Recognition of thioredoxin-like protein 4A by a helical minibinder

The target is thioredoxin-like protein 4A, a component of the eukaryotic spliceosome. Its site combines helices bearing aromatic, aliphatic and acidic side chains with neighbouring strands and loops.

Target sequence: MCLRRPHPSFPLPVPTRPGASRHPYLRGKARHPPARMSYMLPHLHNGWQVDQAILSEEDRVVVIRFGHDWDPTCMKMDEVLYSIAEKVKNFAVIYLVDITEVPDFNKMYELYDPCTVMFFFRNKHIMIDLGTGNNNKINWAMEDKQEMIDIIETVYRGARKGRGLVVSPKDYSTKYRY

Starting binder: MREFSPEEVERIRRAFAENFERIYADYLRKGRPQYVEANGGEFDPEEFAEYVRRLAELRFSVKLNQLRQQ

In silico complex, binder last:
Amino acid sequence: MCLRRPHPSFPLPVPTRPGASRHPYLRGKARHPPARMSYMLPHLHNGWQVDQAILSEEDRVVVIRFGHDWDPTCMKMDEVLYSIAEKVKNFAVIYLVDITEVPDFNKMYELYDPCTVMFFFRNKHIMIDLGTGNNNKINWAMEDKQEMIDIIETVYRGARKGRGLVVSPKDYSTKYRY
Amino acid sequence: MREFSPEEVERIRRAFAENFERIYADYLRKGRPQYVEANGGEFDPEEFAEYVRRLAELRFSVKLNQLRQQ
């Protein structure tokens, strides 16, 4: 049975051309005085920019930190993310999102922690089994740079093979529980 | 973590489709101006419709993963 017929509550769009969603809209550079590592990473300022950042990458993992630049947990996470951004640039891109400025995803993505990191690849949310019971996100301050690199690389390699769930190289069940 | 058969995924997708009209209306209201600006002031209804469809698929992927964690 084919379920592709449009329904009045979920109509399919008119016929479209493939590949039209890639557009460079994030051209800004960090222009603020150096005080926190967060301002050195690109920020997304509305729901459209978040969606576009995810949709615009065909060959890299999109890493998004949801939270606040001033939050202590976010500050620790952002220091790690900034420090590794150049090292992972060939297979990942990293963005920061303020969840008060961009409230669009708070309920839908269950962004109830002070700091949430999520991974996306080719228009899909990618789960990672960290041993914590929550495979959808990292919601603590991961302070080890190499561990974060290993996680992003693991997401990249698994997602490229079409996997929606990858297994973290390190088990975090003894350190964090969901 | 709950695993879903292909038939279950399609059932969930149909239930999610009941909310697609709302997603599309929100994007027309909130996202169309940004979309037009990003495309050099041009609005192509076919490209925009495909963009919104891809967005719905993205949102569905997050929803499905949340259901898997129940």

The 70-residue binder lays its second helix across the site, while its first helix reaches target W48 and D51. All structures and binding effects here come from computation rather than measurement. Each trial mutates the baseline, the best binder so far, and is compared with it.

Trial 1. Q66L replaces a second-helix glutamine that touches target E110 and hydrogen-bonds to the backbone of target M108. Predicted affinity is about the same, and the baseline stands. The binder shifts, and leucine keeps only the E110 contact, suggesting that the hydrogen bond adds little.

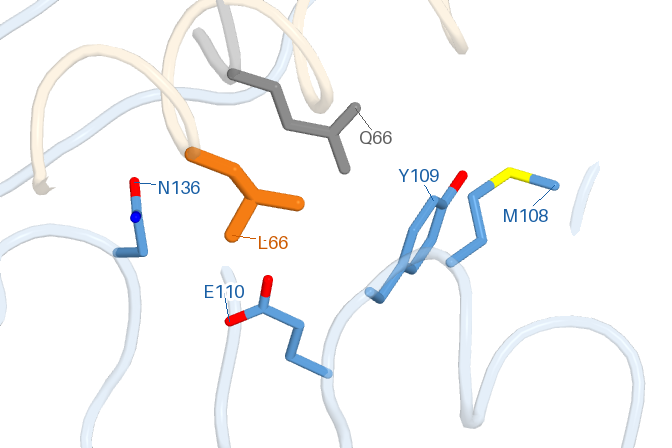
Q66L, with the old side chain in gray, the new in orange, and target M108, Y109, E110 and N136 in blue. Each close-up shows one of several predicted models, with close polar atoms joined by dashes; the text follows the consensus of the predictions, so the two can differ.

Trial 2. E47Q neutralizes a second-helix glutamate that has no lasting contact with the target. Computed binding is essentially unchanged, so E47 stays. Glutamine finds no partner either, which probably explains the indifference.

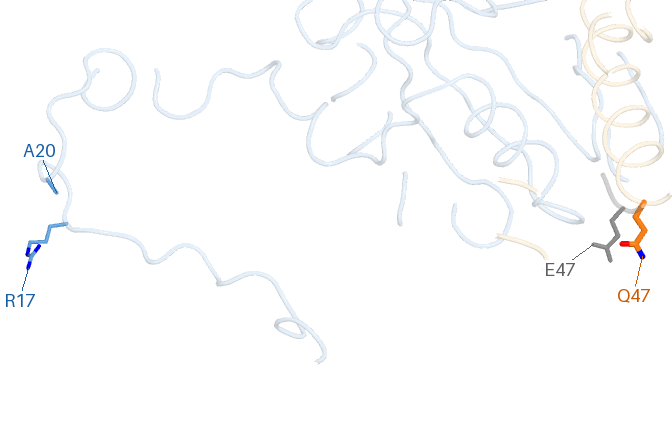
E47Q, with target R17 and A20.

Trial 3. L58K puts a charge in place of a second-helix leucine nestled against target I54, F120, N123 and K124. Predicted affinity is far lower, and the mutation is dropped. No reliable bound arrangement emerges, plausibly because this partly hydrophobic recess cannot compensate lysine for losing its water.

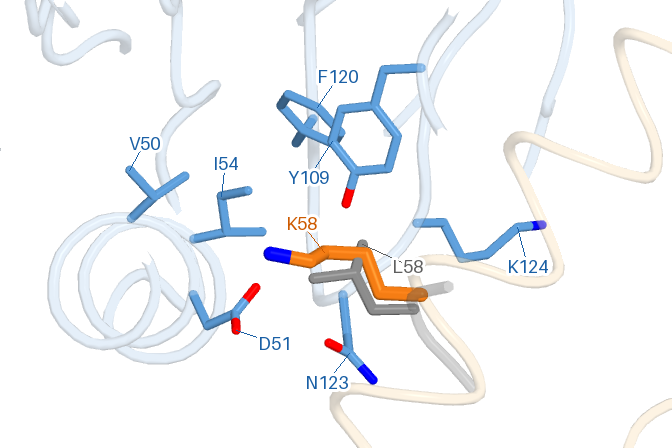
L58K, overlaid on the earlier pose, among target I54, F120, N123 and K124.

Trial 4. A56K lengthens a second-helix residue that makes no persistent target contact. The mutation is expected to enhance affinity and enters the baseline. Lysine also stays free, but the binder shifts: its Y27 hydrogen-bonds to the backbone of target G47, and its R68 meets target M127. The benefit seems indirect.

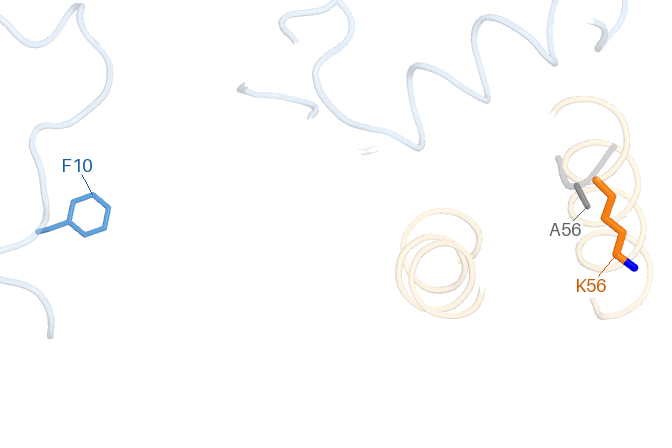
A56K, with target F10.

Trial 5. E57D and V62E alter the second helix, where E57 grazes target N123 and V62 rests against target Y109 and H125. Computed binding goes up, and both are carried forward. D57 remains peripheral, while E62 touches target M108 and Y109 and hydrogen-bonds to the latter. That bond may help, although contacts change elsewhere and this trial alone cannot separate the mutations.

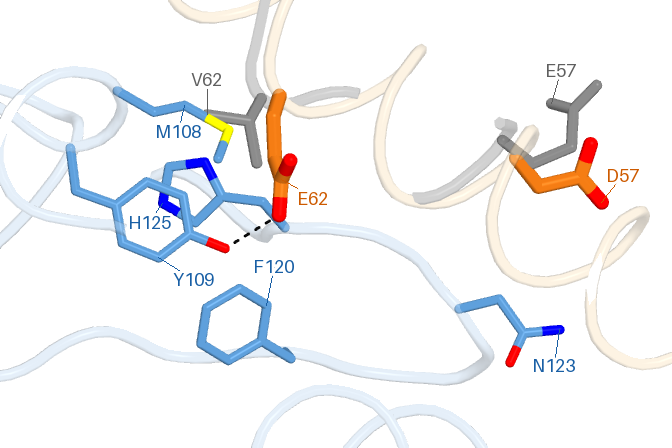
V62E and E57D, with target M108, Y109, N123 and H125.

Trial 6. L55V shortens a second-helix leucine lying against target D51 and target L55. The predicted effect is negative, so leucine stays. Valine retains D51, but both it and binder L58 lose touch with target L55. Shorter reach and valine's poorer helix propensity are possible causes.

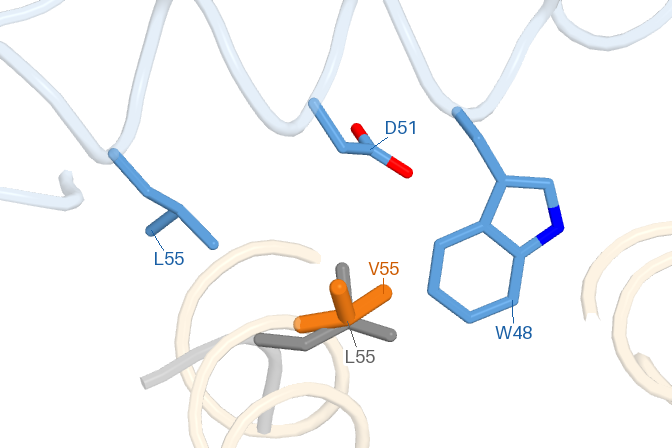
Binder L55V, with target W48, D51 and L55.

Trial 7. D57N and R59K change the aspartate skirting target N123 and a second-helix arginine that forms a salt bridge with target D51 and touches M108. The variant is expected to be a much weaker binder and is discarded. N57 only brushes target R122, N123 and K124. K59 keeps the salt bridge but loses M108, hinting that charge cannot replace packing, though either mutation could be responsible.

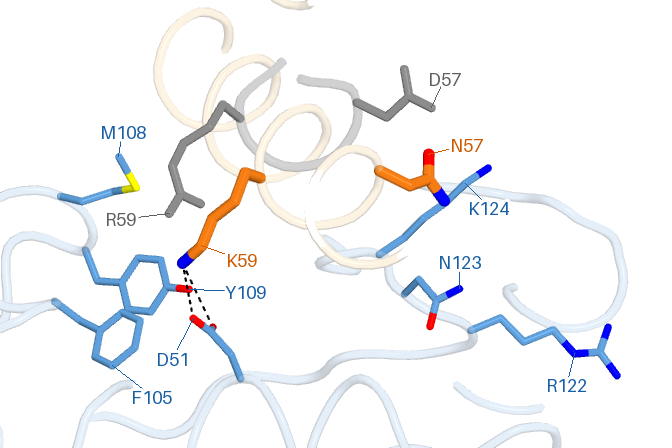
R59K and D57N, with target D51, M108, R122, N123 and K124.

Trial 8. N65D replaces a second-helix asparagine that touches target M127 and hydrogen-bonds to the backbone and side chain of target H125. Computed binding goes down sharply, and N65 is retained. The variant has no dependable placement. Aspartate lacks the amide's hydrogen-bond donor, which the target backbone probably requires.

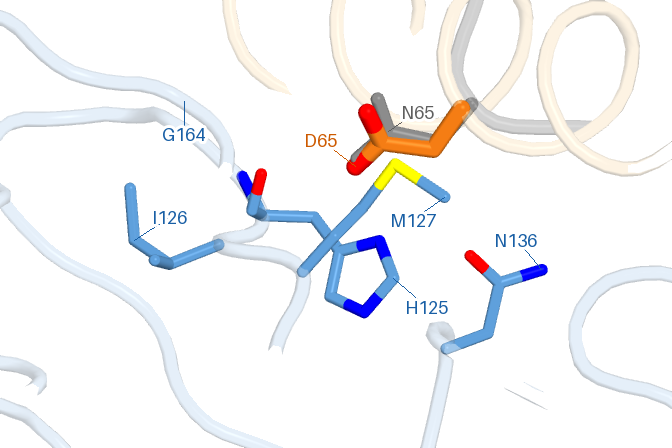
N65D, overlaid on the earlier pose, with target H125, I126 and M127.

Trial 9. D57E restores the original glutamate where aspartate scarcely reaches target N123. The predicted effect is neutral, and the baseline keeps D57. Glutamate now leans on N123 and hydrogen-bonds to it, to no evident advantage. Since either acid serves, the gain in trial 5 probably comes from V62E.

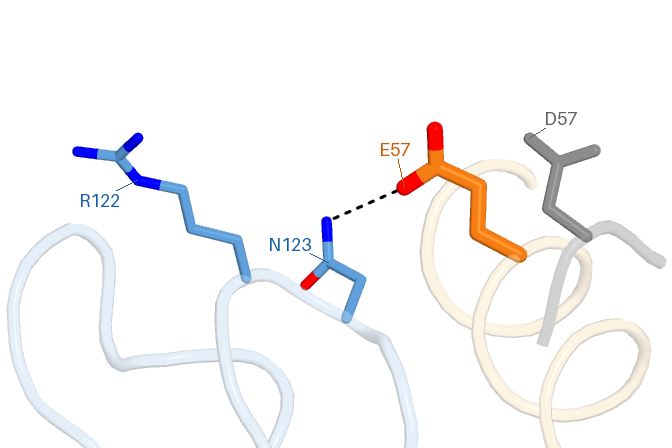
D57E, with target R122 and N123.

Trial 10. R11A removes a first-helix arginine with no regular target partner, while E62V replaces the glutamate that touches target M108 and hydrogen-bonds to Y109. Predicted affinity is lower, and neither is kept. A11 remains off the interface, and V62 returns to target Y109 and H125 without the hydrogen bond. This fits a preference for glutamate in this baseline, although R11A may contribute.

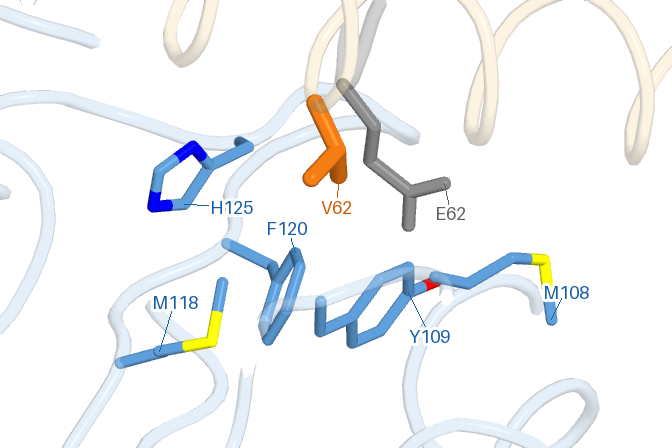
E62V, with target M108, Y109 and H125.

Trial 11. R59H substitutes histidine for the arginine spanning target D51 and M108. The mutation is expected to reduce affinity greatly and is set aside. No convincing complex results. A short, polar, mostly neutral ring may supply neither the ion pair nor enough hydrophobic packing.

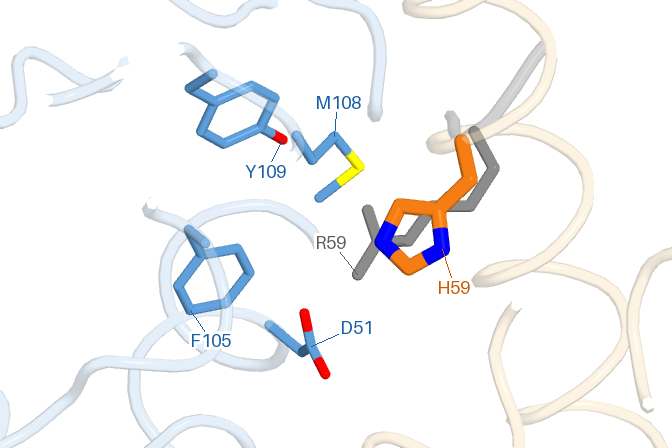
R59H, with target D51, F105, M108 and Y109.

Trial 12. L55H brings histidine to the binder position resting on target D51 and target L55. The predicted effect is strongly negative, leaving the baseline unchanged. The binder's placement becomes uncertain. Together with the valine result, this suggests that leucine's shape and nonpolar character both matter.

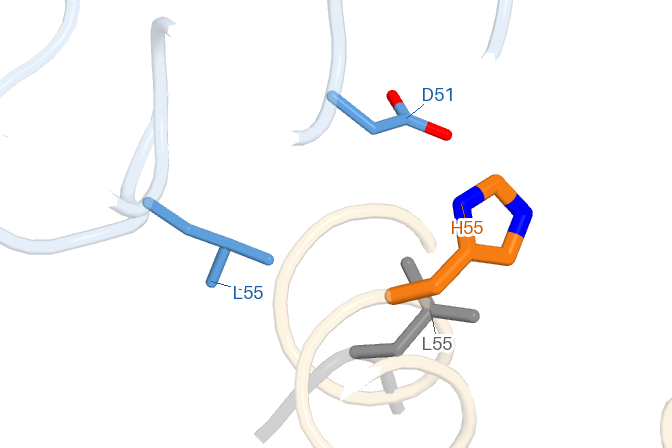
Binder L55H, with target D51 and L55.

Trial 13. R59F exchanges the arginine, with its salt bridge to target D51 and contact with M108, for phenylalanine. Predicted affinity is higher, and the variant becomes the baseline. F59 lies against M108 as the binder repositions. Binder Y24 now reaches M108 too, and binder Y27 gains packing with target D51 and D104, though some contacts with target L55 and N123 lapse. Given the lysine and histidine variants, hydrophobic packing seems more valuable here than charge.

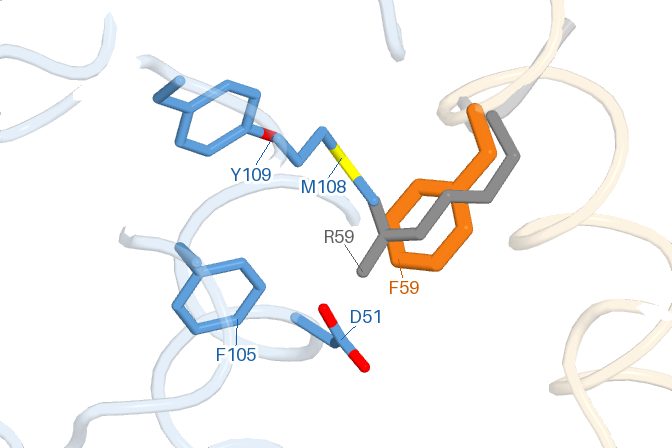
R59F, with the old binder overlaid on the new pose, beside target D51, F105, M108 and Y109.

Trial 14. Y35V shrinks a first-helix tyrosine that contacts target W48, and E42D shortens a loop residue with no stable target contact. Computed binding goes down steeply, and both are dropped. The variant cannot be placed with confidence. Loss of aromatic packing against W48 is a likely cause, but an effect of the loop change cannot be excluded.

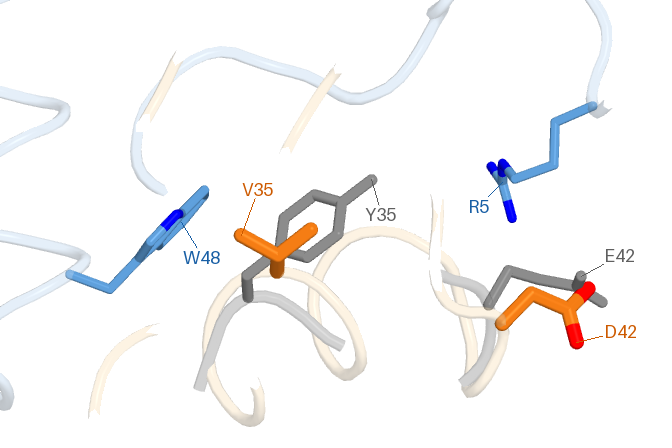
Y35V and E42D, overlaid on the earlier pose, with target R5 and W48.

Trial 15. Y27F and K30D alter the first helix. Y27 hydrogen-bonds to target D51 and lies against D51, D104 and F105, while K30 forms a salt bridge with target D104. Predicted affinity is much lower, so the baseline holds. F27 keeps D104 and F105 but loses D51, D30 disengages, and binder R54 loses its salt bridge to target E58. The missing hydroxyl and repulsion from D104 may each contribute.

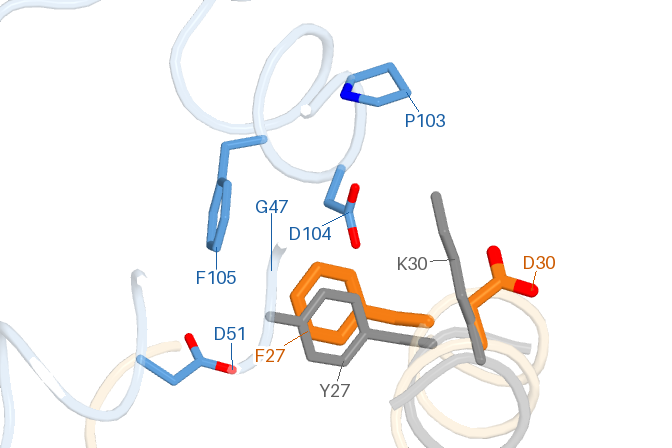
Y27F and K30D, with target D51, D104 and F105.

Trial 16. G31A adds a methyl group to a first-helix glycine at the edge of target W48. E62V accompanies it, replacing a glutamate that now touches target M108, Y109 and H125 and hydrogen-bonds to H125. The variant is expected to be a stronger binder, and both mutations are adopted. A31 still only skims W48, V62 meets Y109 and H125, and binder L58 and F59 gain target F120 and Y109, respectively. Alanine may stabilize the helix, and valine may suit a neighbouring F59 better than the R59 of trial 10, but neither effect is isolated.

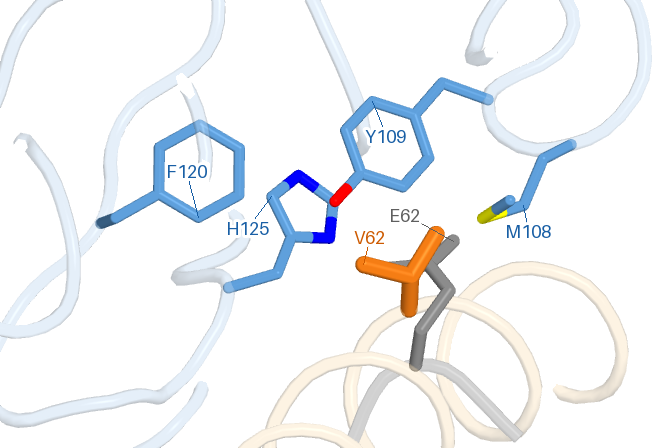
E62V, with target M108, Y109, F120 and H125.

Trial 17. E47A and S61K change the second helix, where E47 has no settled partner and S61 touches target K124 and hydrogen-bonds to the backbone of target H125. The pair is expected to reduce affinity greatly and is not kept. No trustworthy binding mode appears. Because position 47 tolerates glutamine, the likelier cause is lysine crowding a close backbone contact.

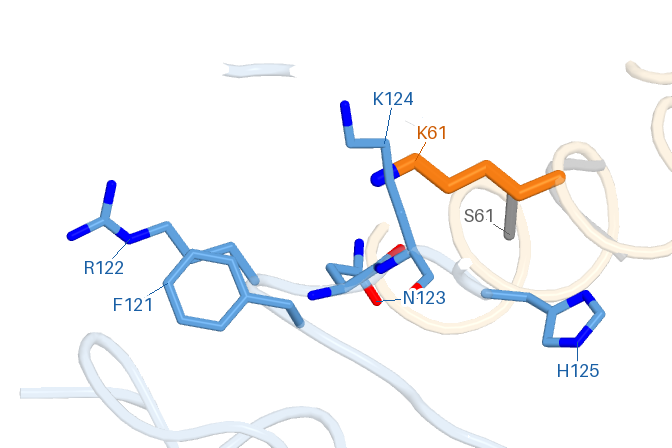
S61K, overlaid on the earlier pose, with target N123, K124 and H125.

Trial 18. Q34L replaces a first-helix glutamine that contacts target N46 and W48 and hydrogen-bonds to the W48 backbone. Computed binding stays about level, and Q34 remains. Leucine preserves the packing without the hydrogen bond, suggesting that covering this surface is enough.

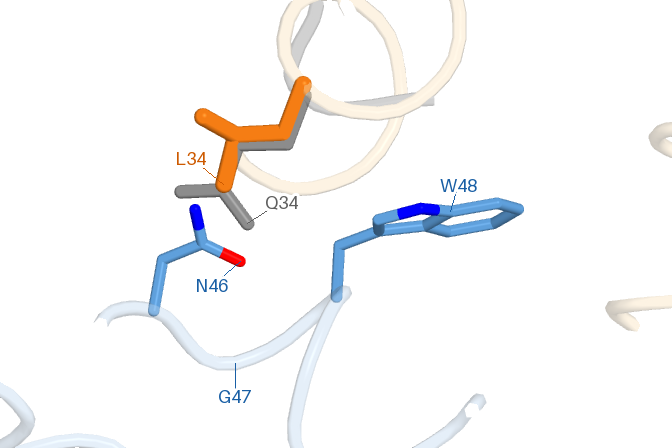
Q34L, with target N46, G47 and W48.

The best design is that of trial 16, carrying G31A, A56K, E57D and R59F, with position 62 back at valine. Its modelled interface is confidently placed, and its predicted affinity is far higher than that of the starting binder.

Final sequence: MREFSPEEVERIRRAFAENFERIYADYLRKARPQYVEANGGEFDPEEFAEYVRRLKDLFFSVKLNQLRQQ

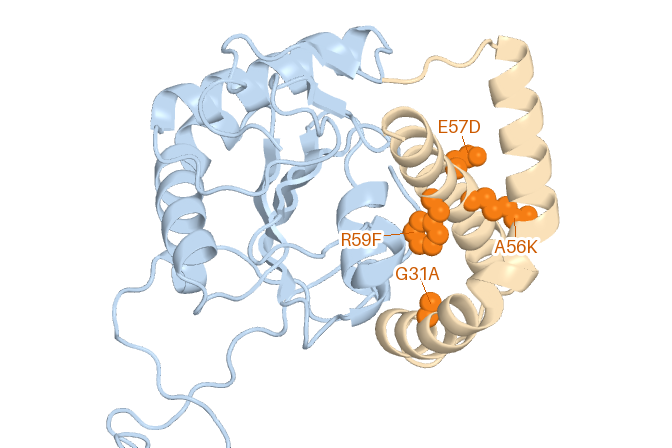
The final complex, with the target in pale blue, the binder in pale orange and side chains that differ from the start as orange spheres.

The predictions favor a hydrophobic centre on the binder's second helix: leucine at 55 against target D51, leucine at 58 against target I54 and F120, and phenylalanine at 59 against target F105, M108 and Y109. Position 62 appears to depend on context, with glutamate favored alongside R59 and valine compatible with F59. Beside this centre, the compact, neutral binder residues S61 and N65 hydrogen-bond to the backbone of target H125.

On the first helix, the predictions favor keeping Y27 for target D51, K30 for target D104 and Y35 for target W48, although each is tested only in a paired mutation. Lysine at binder position 56 seems to help indirectly, while positions 34, 47, 57 and 66 tolerate the single substitutions tried. The binder changes to avoid are lysine at 58, aspartate at 65, valine or histidine at 55 and histidine at 59, and probably also lysine at 59, a bulky residue at 61 and an acid facing target D104.